# Mutating an antibody Fv against a Spirochaetota NTPase

The target is an NTPase from Spirochaetota: MFNKLTLIVSPIGGGKTRYLSNLNLPSPHCGVVTSSNIEKTIYHIKDLAGGEERLLLSEAYLPNARRFGRFFVLEETFDWANERIISNLEASKAVVFDEIGRIEIEGWGLKSSFLKALRTPAIEIYAAVRDTLLDQVLKTFDLEERIARIMHL

The starting Fv, with heavy chain (HC) and light chain (LC) each numbered sequentially: VH: EVQLVESGAEVKKPGSSVKVSCKASGDTSKNKVFSWVRQAPGQGLEWMGGIYPKLGRANYAQKFQGRVTITADESTSTAYMELSSLRSEDTAVYYCARELIKQEGLIIEPIAMGVWGQGTTVTVSS VL: QSALTQPASVSGSLGQSVTISCTGSSSIDIGSNYVSWYQQHPGKAPNLMIYDDKRASGVSNRFSGSKSGNTASLTISGLQAEDEADYYCSSKQGLTTSVFGGGTKLTVL

The two are predicted to dock like this:
């Protein structure tokens, strides 16, 4: 199957992660989903292929973290997530990115694995994007002619 | 049932522009996708471009890039196609089409041009 | 010239079956993309007949679509006089992006 991009457009708090976890994704699949506490002050990221979950970012100080807005972000966790995704792309029928957002627009985060996925033949790509960042994401990653399916939450 | 009504026939001079409208009536869908297709006399169908109004962006066939502008007004269910710098070779019937949507839950997947307008004849002559 | 290749013409006698082919290129993959078929009578707008492997509403079961590799096929069985028309294939290449074949004139003998 040739590369197919499904774009999930969601407002803040629109439930994109819960919706993604309920999709009947082609098997096997890889990718990541994020989760947060109720206050949205700490986030974890889970590798869908292996099931391991790691701390990604926090409002509280983290050593060796990169500052991004109100958060301290563990680049090491993004490096791990990117490696997990990239190593599983050829064996997967689908890949999930539960957010492509401002971090990726600025050139890091999940950018490297997302770009690799866009170049991987015969994989279905599911990518969630916040509605307020949609135009910037489309331009940054040249997605306008790539979208096969779209969903608005 | 959806019907597409296009604006009336036009006669234009070379170098001018034409703007064709396409109003979708009877369409209660919130997720419309429109395509524009032209057919010169005795020739085949040629895709010009398309738009998904909720995304607010149009895509165009390379041949028309820079000369065509496709827009839409969601509130009136109307799509527009404007072709500039007209030449005699642009004499054709211009069709709008409304995409058939395969919907799986909330996922919107256009699959074919399901409903067509009646066509707008544009004649470019000096 | 056309993004998808179709034969220029096909003919068949009343009651026979005909098949019209539609082939992508090295740069146009239709094997993993939707293909649709349109019928156009002279002076009229095109009509959707087949989308993927399904018939459009109201279309006779004499029309069927199939796909193998980078080639799609429209088969019309039990040819009738009214089947005489131009037939176009099209393929979705993205959310708003489509391409067309050059068209096939079907003559019913």
């Amino acid at each position: 199957m040739f590369n197919k991009l499904t774009l999930i457009v969601s407002p803040i708090g629109g439930g994109k992660t819960r919706y993604l976890s309920n999709l009947n994704l082609p098997s096997p699949h890889c990718g990541v989903v994020t989760s947060s506490n109720i206050e949205k002050t700490i986030y974890h990221i889970k590798d869908l292929a292996g099931g391991e979950e790691r701390l990604l970012l926090s409002e509280a100080y983290l050593p060796n973290a990169r500052r991004f807005g109100r958060f301290f972000v563990l680049e090491e966790t993004f490096d791990w997530a990117n490696e997990r995704i990239i190593s599983n792309l050829e064996a997967s029928k689908a890949v999930v990115f539960d957010e492509i957002g401002r971090i990726e627009i600025e050139g890091w985060g999940l950018k490297s694995s997302f770009l690799k996925a866009l170049r991987t033949p015969a994989i279905e790509i599911y990518a969630a994007v916040r509605d307020t960042l949609l135009d910037q994401v489309l331009k940054t990653f040249d997605l306008e002619e790539r979208i096969a399916r779209i969903m608005h939450l | 049932e959806v019907q597409l009504v296009e604006s009336g026939a036009e006669v234009k001079k070379p170098g001018s522009s034409v703007k064709v409208s396409c109003k979708a009536s009877g369409d209660t869908s919130k997720n419309k996708v429109f395509s524009w297709v032209r057919q010169a006399p005795g020739q085949g169908l040629e895709w010009m471009g398309g738009i998904y109004p909720k995304l607010g962006r149009a895509n165009y066939a390379q041949k028309f890039q820079g000369r065509v502008t496709i827009t839409a007004d969601e509130s009136t269910s109307t799509a527009y196609m404007e072709l500039s710098s007209l030449r005699s070779e642009d004499t054709a019937v211009y069709y709008c089409a409304r995409e058939l949507i395969k919907q799986e839950g909330l996922i919107i997947e256009p699959i074919a041009m399901g409903v067509w307008g009646q066509g707008t004849t544009v004649t470019v002559s000096s | 010239q056309s993004a998808l290749t179709q034969p220029a013409s096909v003919s068949g006698s009343l009651g026979q079956s005909v098949t019209i082919s539609c082939t992508g290129s090295s740069s146009i993959d239709i094997g993993s993309n939707y293909v649709s078929w349109y019928q156009q009578h002279p002076g009229k707008a095109p009509n959707l007949m087949i989308y993927d492997d399904k018939r459009a509403s109201g279309v006779s079961n004499r029309f069927s679509g199939s796909k193998s590799g980078n080639t799609a096929s429209l088969t019309i069985s039990g040819l009738q006089a009214e089947d005489e028309a131009d037939y176009y294939c099209s393929s979705k290449q993205g959310l708003t992006t489509s391409v067309f074949g050059g068209g096939t004139k079907l003559t019913v003998l």

All structures here are computer models, and every effect on binding is predicted from them rather than measured.

## Design 1: HC R to K at position 57 and L to N at position 106

Changing R to K at HC position 57 and L to N at HC position 106 leaves the ranking about level. In CDR-H2, HC R57 forms salt bridges with target D135 and E144, though it also lies near the positive target K139. Lysine gives up both the bridges and that unfavorable pairing, but still rests against E144.

In CDR-H3, HC N106 touches target M151 as the leucine did. Elsewhere, HC Y52 loses its packing against target H152. The starting sequence remains the running best.

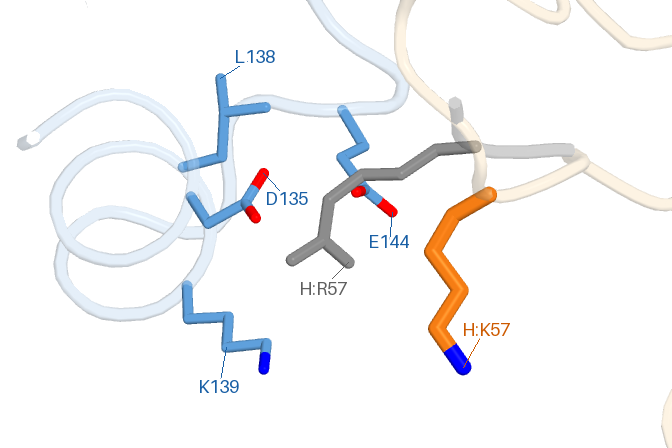
HC R to K at position 57, with the old side chain in gray, the new in orange, and target D135, L138, K139 and E144 in blue. Throughout, dashed lines are the polar contacts of just the one model drawn; a bond that most other predictions lack is treated as absent in the text.

## Design 2: HC N to Y at position 31

With N to Y at HC position 31, the design ranks better. Neither side chain at this CDR-H1 site makes a stable contact with the target, so the contacts do not explain the gain. HC Y31 is carried forward in the new running best.

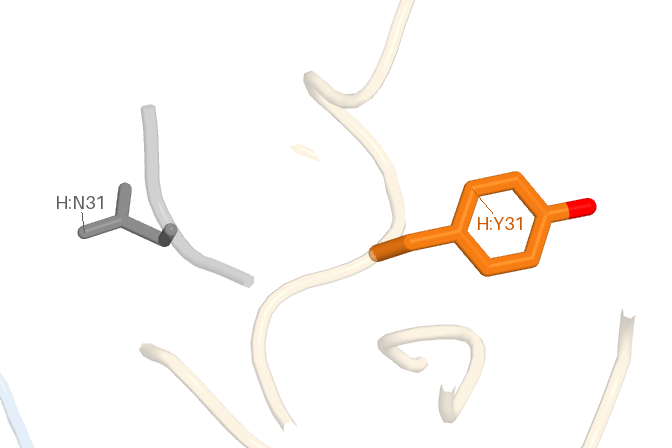
HC N to Y at position 31, with the old binder laid onto the new pose and no target residue near enough to draw.

## Design 3: HC L to N at position 106 and I to L at position 107

Pairing L to N at HC position 106 with I to L at HC position 107 comes out far ahead in the prediction. HC L106 touched only target M151. The asparagine keeps that contact and also engages target H152, with hydrogen bonding that includes a backbone-to-backbone link. HC L107 lies against target R149 and M151, as the isoleucine did.

These target residues belong to a strand, and the loop plausibly now pairs with it over a longer stretch. HC N106 made no such bonds in design 1, so it may depend on its surroundings, perhaps on a neighbor without isoleucine's branch next to the backbone. Neither mutation can take sole credit, and both enter the running best.

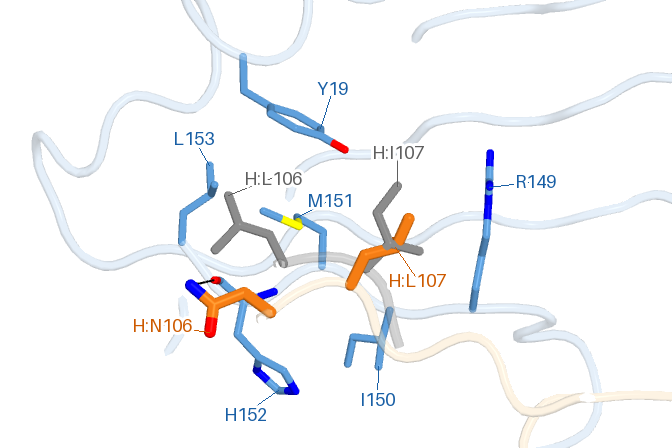
HC L to N at position 106 and I to L at position 107, with target Y19 and R149 through L153.

## Design 4: HC R to S at position 57 and N to R at position 59

The combination of R to S at HC position 57 and N to R at HC position 59 is expected to hurt. Serine replaces the salt bridge to target E144 with a hydrogen bond and no longer reaches target K139. HC R59 gains salt bridges to target E144 and E145 but loses the asparagine's hydrogen bond to the E144 backbone.

This acidic loop seems to need particular geometry as well as a nearby positive charge. Neither mutation is kept.

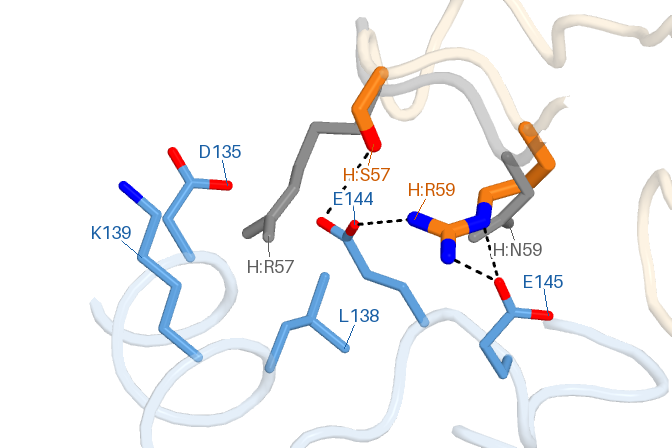
HC R to S at position 57 and N to R at position 59, with target D135, L138, K139, E144 and E145.

## Design 5: LC I to V at position 28 and G to A at position 94

Together, I to V at LC position 28 and G to A at LC position 94 are expected to help. In CDR-L3, LC G94 only grazed target E145, I147 and A148, whereas alanine sits against target R146. In CDR-L1, LC V28 brushes target M1, where isoleucine had no lasting contact.

Alanine's methyl group may add packing and steady the loop, though its effect cannot be separated from the valine's. Both mutations join the running best.

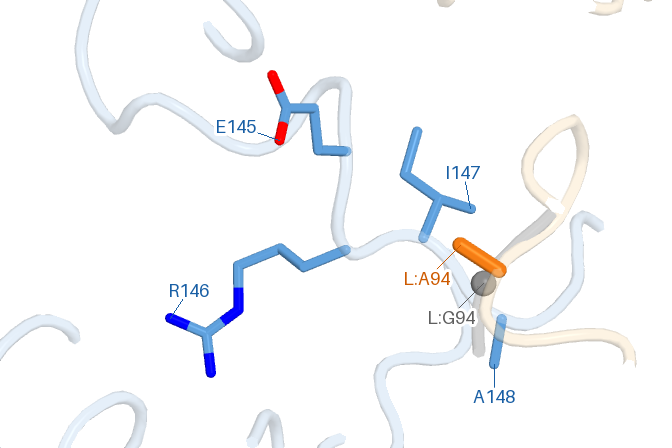
LC G to A at position 94, beside target E145, R146, I147 and A148.

## Design 6: HC L to I at position 55 and N to Y at position 59

This design carries L to I at HC position 55 and N to Y at HC position 59, and it ranks far worse. In the running best, HC L55 meets the hydrophobic helix residues L134 and L138 of the target, while HC N59 bonds to the target E144 backbone and touches E145.

The variant cannot be placed reliably, so its contacts are unknown. Altered branching or the bulky ring could spoil the fit, and the pair is dropped.

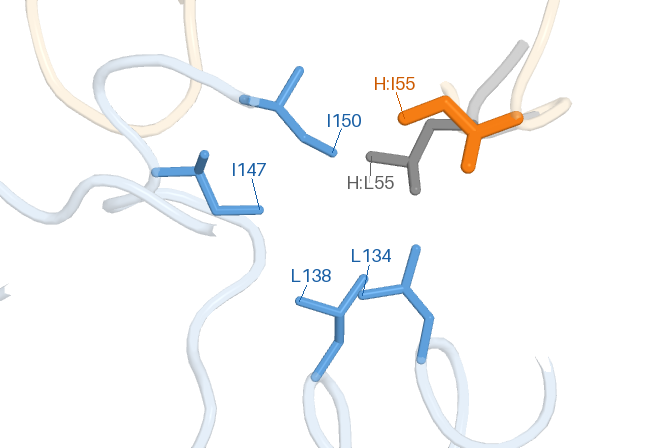
HC L to I at position 55, overlaid on the earlier pose with target L134, L138, I147 and I150.

## Design 7: HC Y to R at position 52 and E to D at position 109

Mutating Y to R at HC position 52 and E to D at HC position 109 puts the design far behind in the prediction. HC Y52 had covered target I150 and H152 and hydrogen-bonded to the histidine, while HC E109 formed a salt bridge with target R149.

No dependable pose emerges, so any explanation is tentative: arginine lacks the aromatic ring, and aspartate may be too short for the bridge. The running best stands.

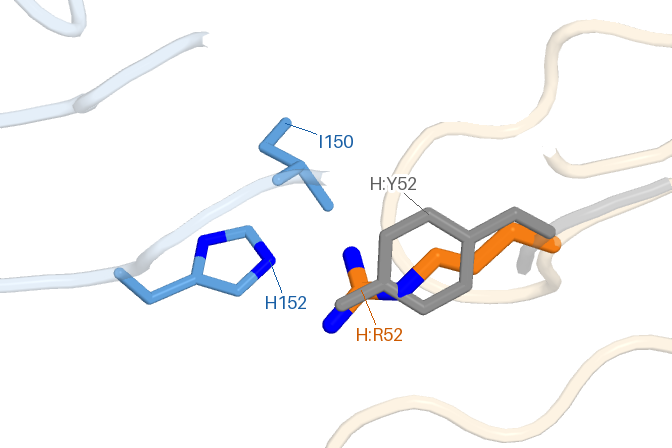
HC Y to R at position 52, overlaid on the earlier pose with target I150 and H152.

## Design 8: HC K to I at position 54 and N to L at position 106

With K to I at HC position 54 and N to L at HC position 106, the Fv ranks much worse. HC K54 rested against target H152, which isoleucine only skims. Leucine at HC 106 retains target M151 but loses the hydrogen bonding to the H152 backbone.

Elsewhere, HC L55 shifts from target L138 to I150, and LC A94 leaves target R146. The result fits a role for the H152 bonds without isolating it, and neither mutation is retained.

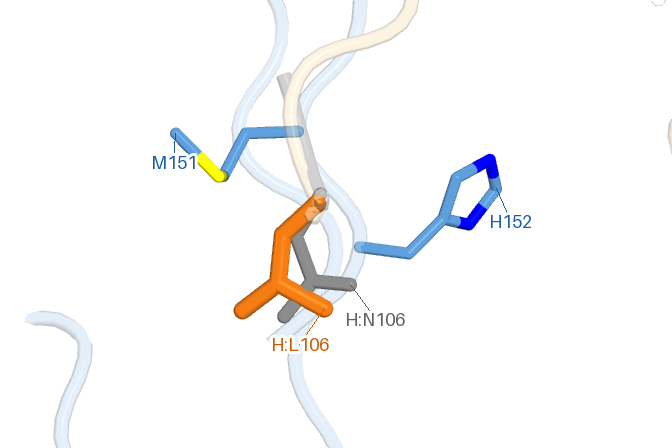
HC N to L at position 106, beside target M151 and H152.

## Design 9: LC L to F at position 95

On its own, L to F at LC position 95 ranks worse. Phenylalanine preserves the backbone hydrogen bond to target I147 and the packing against I147 and I150, and it adds target R149.

However, HC N59 loses its hold on target E144 and E145, and HC L55 exchanges target L138 for H152, although LC A94 picks up E145. The larger ring probably displaces CDR-H2, so a local gain costs contacts elsewhere. Leucine stays.

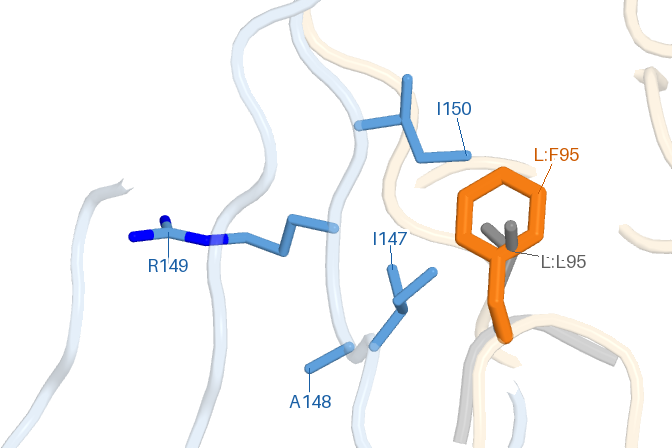
LC L to F at position 95, with target I147, A148, R149 and I150.

## Design 10: HC P to T at position 110 and LC S to N at position 26

Introducing P to T at HC position 110 and S to N at LC position 26 is expected to hurt substantially. Threonine loses proline's faint contact with target A148, while LC 26 grazes target M1 with either side chain.

The larger changes are indirect: HC Y52 lets go of target H152, and HC L55 moves from target L138 to I150. Proline restricts the backbone and may hold CDR-H3 in a useful shape. Both mutations are discarded.

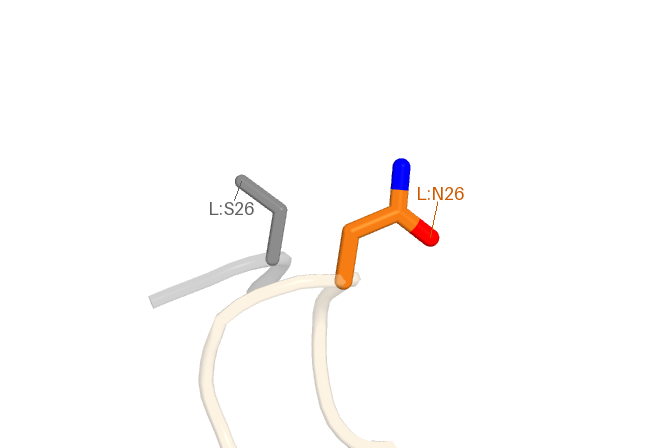
LC S to N at position 26, with no target residue near enough to draw.

## Design 11: HC E to W at position 109 and LC S to Q at position 32

The design with E to W at HC position 109 and S to Q at LC position 32 falls far behind the running best. Tryptophan cannot reproduce the salt bridge from HC E109 to target R149, and the longer glutamine might disturb the backbone hydrogen bond between LC S32 and target K4. Both explanations are conjecture because the variant's placement is uncertain. Nothing is carried forward.

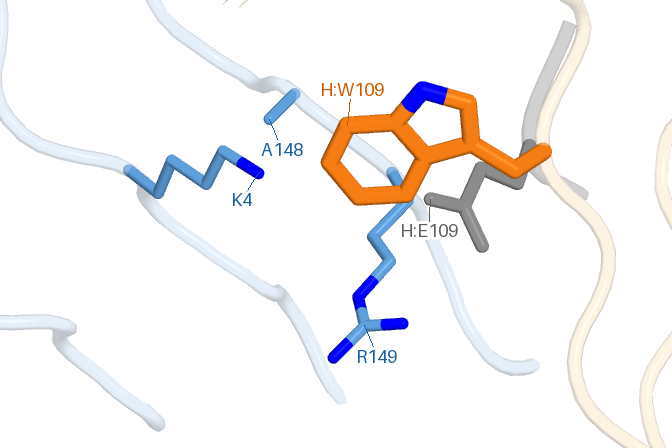
HC E to W at position 109, overlaid on the earlier pose with target K4, A148 and R149.

## Design 12: HC I to G at position 108 and LC L to V at position 95

Changing I to G at HC position 108 and L to V at LC position 95 ranks far worse. Both original residues combine backbone pairing with side-chain packing. HC I108 bonds to target I150 and touches I150 and H152, while LC L95 bonds to target I147 and touches I147 and I150.

Smaller residues presumably leave this hydrophobic patch poorly covered, though there is no trustworthy pose to confirm it. The running best is unchanged.

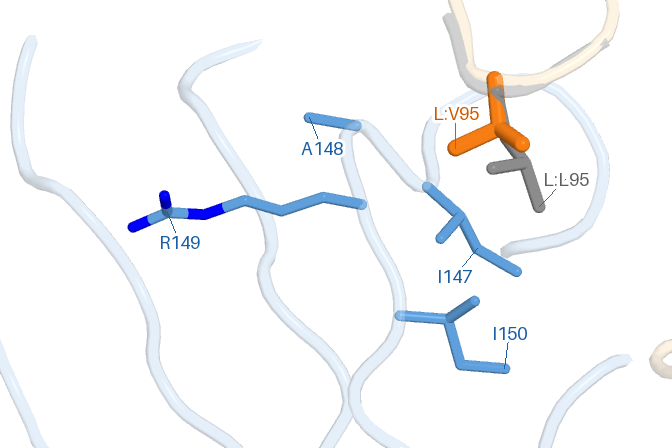
LC L to V at position 95, overlaid on the earlier pose with target I147 through I150.

## Design 13: HC P to V at position 110

The single mutation P to V at HC position 110 comes out far behind in the prediction. Locally, only a glancing contact with target A148 disappears. Farther away, HC N106 loses its hydrogen bonding to target H152, and HC L55 again trades target L138 for I150.

This isolates the proline and suggests that it matters by shaping the loop for other residues. HC P110 is kept.

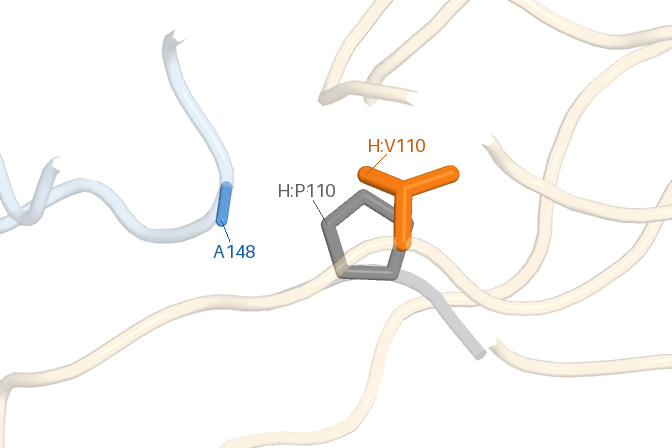
HC P to V at position 110, near target A148.

## Design 14: HC R to K at position 57 and I to L at position 108

Combining R to K at HC position 57 with I to L at HC position 108 is expected to hurt greatly. HC R57 had bridged target D135 and E144, and HC I108 lay against target I150 and H152. The new pose is too uncertain to interpret.

The same lysine appeared in design 1 with little net effect, so suspicion falls on leucine's different shape, although the backgrounds differ. Neither mutation is adopted.

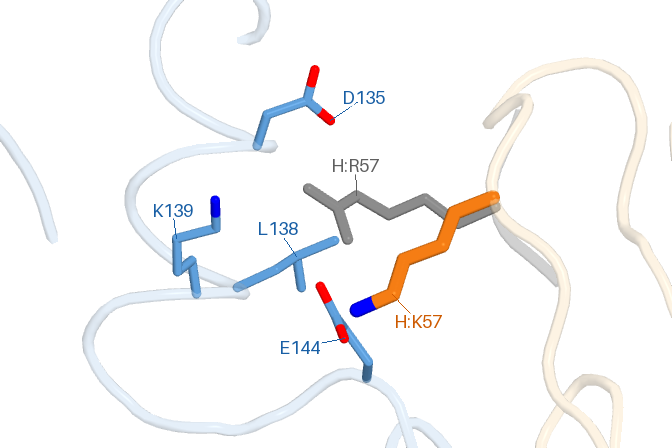
HC R to K at position 57, overlaid on the earlier pose with target D135, L138, K139 and E144.

## Design 15: HC E to T at position 109 and LC D to F at position 29

A much worse ranking follows from E to T at HC position 109 and D to F at LC position 29. Threonine still touches target R149 but has no charge for a salt bridge, and LC 29 switches from target M1 to F2.

HC I108 also loses its packing against target I150, and HC L55 slides from target L138 to I150. The missing charge is a plausible cause, though not an isolated one. The running best holds.

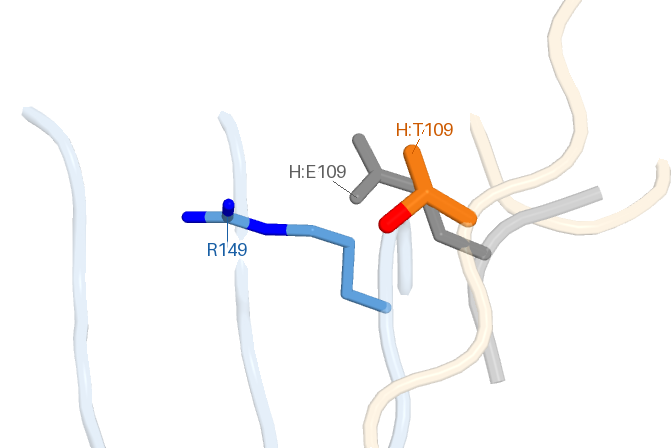
HC E to T at position 109, beside target R149.

## Design 16: HC E to D at position 104

Shortening E to D at HC position 104 makes little difference to the ranking. Although HC E104 bridged to target R149 in the starting model, it has no stable target contact in the running best, and neither does aspartate. That may explain the tolerance. Glutamate remains.

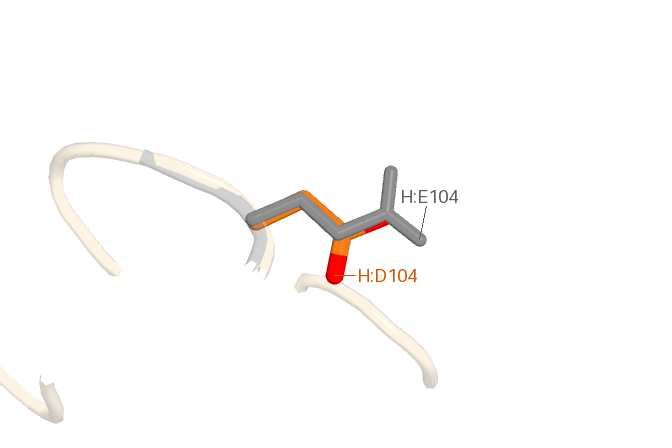
HC E to D at position 104, with no target residue near enough to draw.

## The final design

Design 5 is the overall best, ranking far better than the start with a confidently predicted interface. It carries the new residues HC Y31, N106 and L107, and LC V28 and A94.

Its sequence: VH: EVQLVESGAEVKKPGSSVKVSCKASGDTSKYKVFSWVRQAPGQGLEWMGGIYPKLGRANYAQKFQGRVTITADESTSTAYMELSSLRSEDTAVYYCARELIKQEGNLIEPIAMGVWGQGTTVTVSS VL: QSALTQPASVSGSLGQSVTISCTGSSSVDIGSNYVSWYQQHPGKAPNLMIYDDKRASGVSNRFSGSKSGNTASLTISGLQAEDEADYYCSSKQALTTSVFGGGTKLTVL

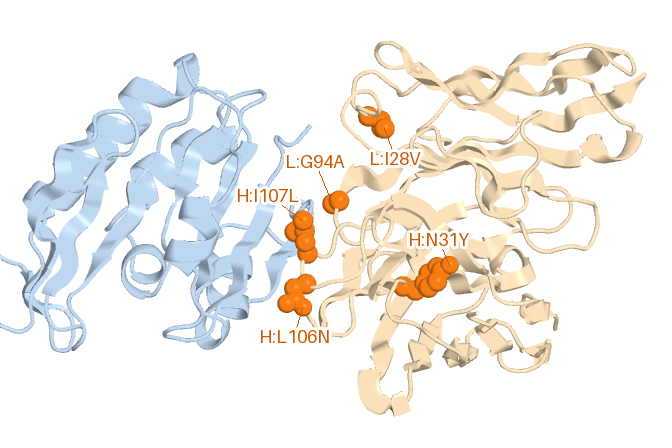
The final complex, with the target pale blue, the binder pale orange and the side chains that differ from the start as orange spheres.

## What this target wants from a binder

The predictions favor backbone pairing along target I147 to H152, supplied by LC L95, HC I108 and HC N106. The preferred side chains are leucine at LC 95 and isoleucine at HC 108 around target I150, and asparagine at HC 106 together with leucine at HC 107. Proline at HC 110 appears to support this arrangement.

Around that core, the models favor aromatic HC Y52 and the long HC K54 at target H152, and hydrophobic HC L55 against target L134 and L138. They also favor negative HC E109 opposite target R149, positive HC R57 at target D135 and E144, and a small hydrogen-bonding side chain at HC 59. LC A94 and V28 are expected to help as a pair, and HC Y31 for no visible reason.

The predictions argue against replacing HC P110 or putting phenylalanine at LC 95. Changes at HC 108 or 109 also look risky, though each is tested only alongside another mutation. Because HC L55 leaves target L138 in several designs that rank worse, a mutation is best judged by its modelled effect on the whole interface.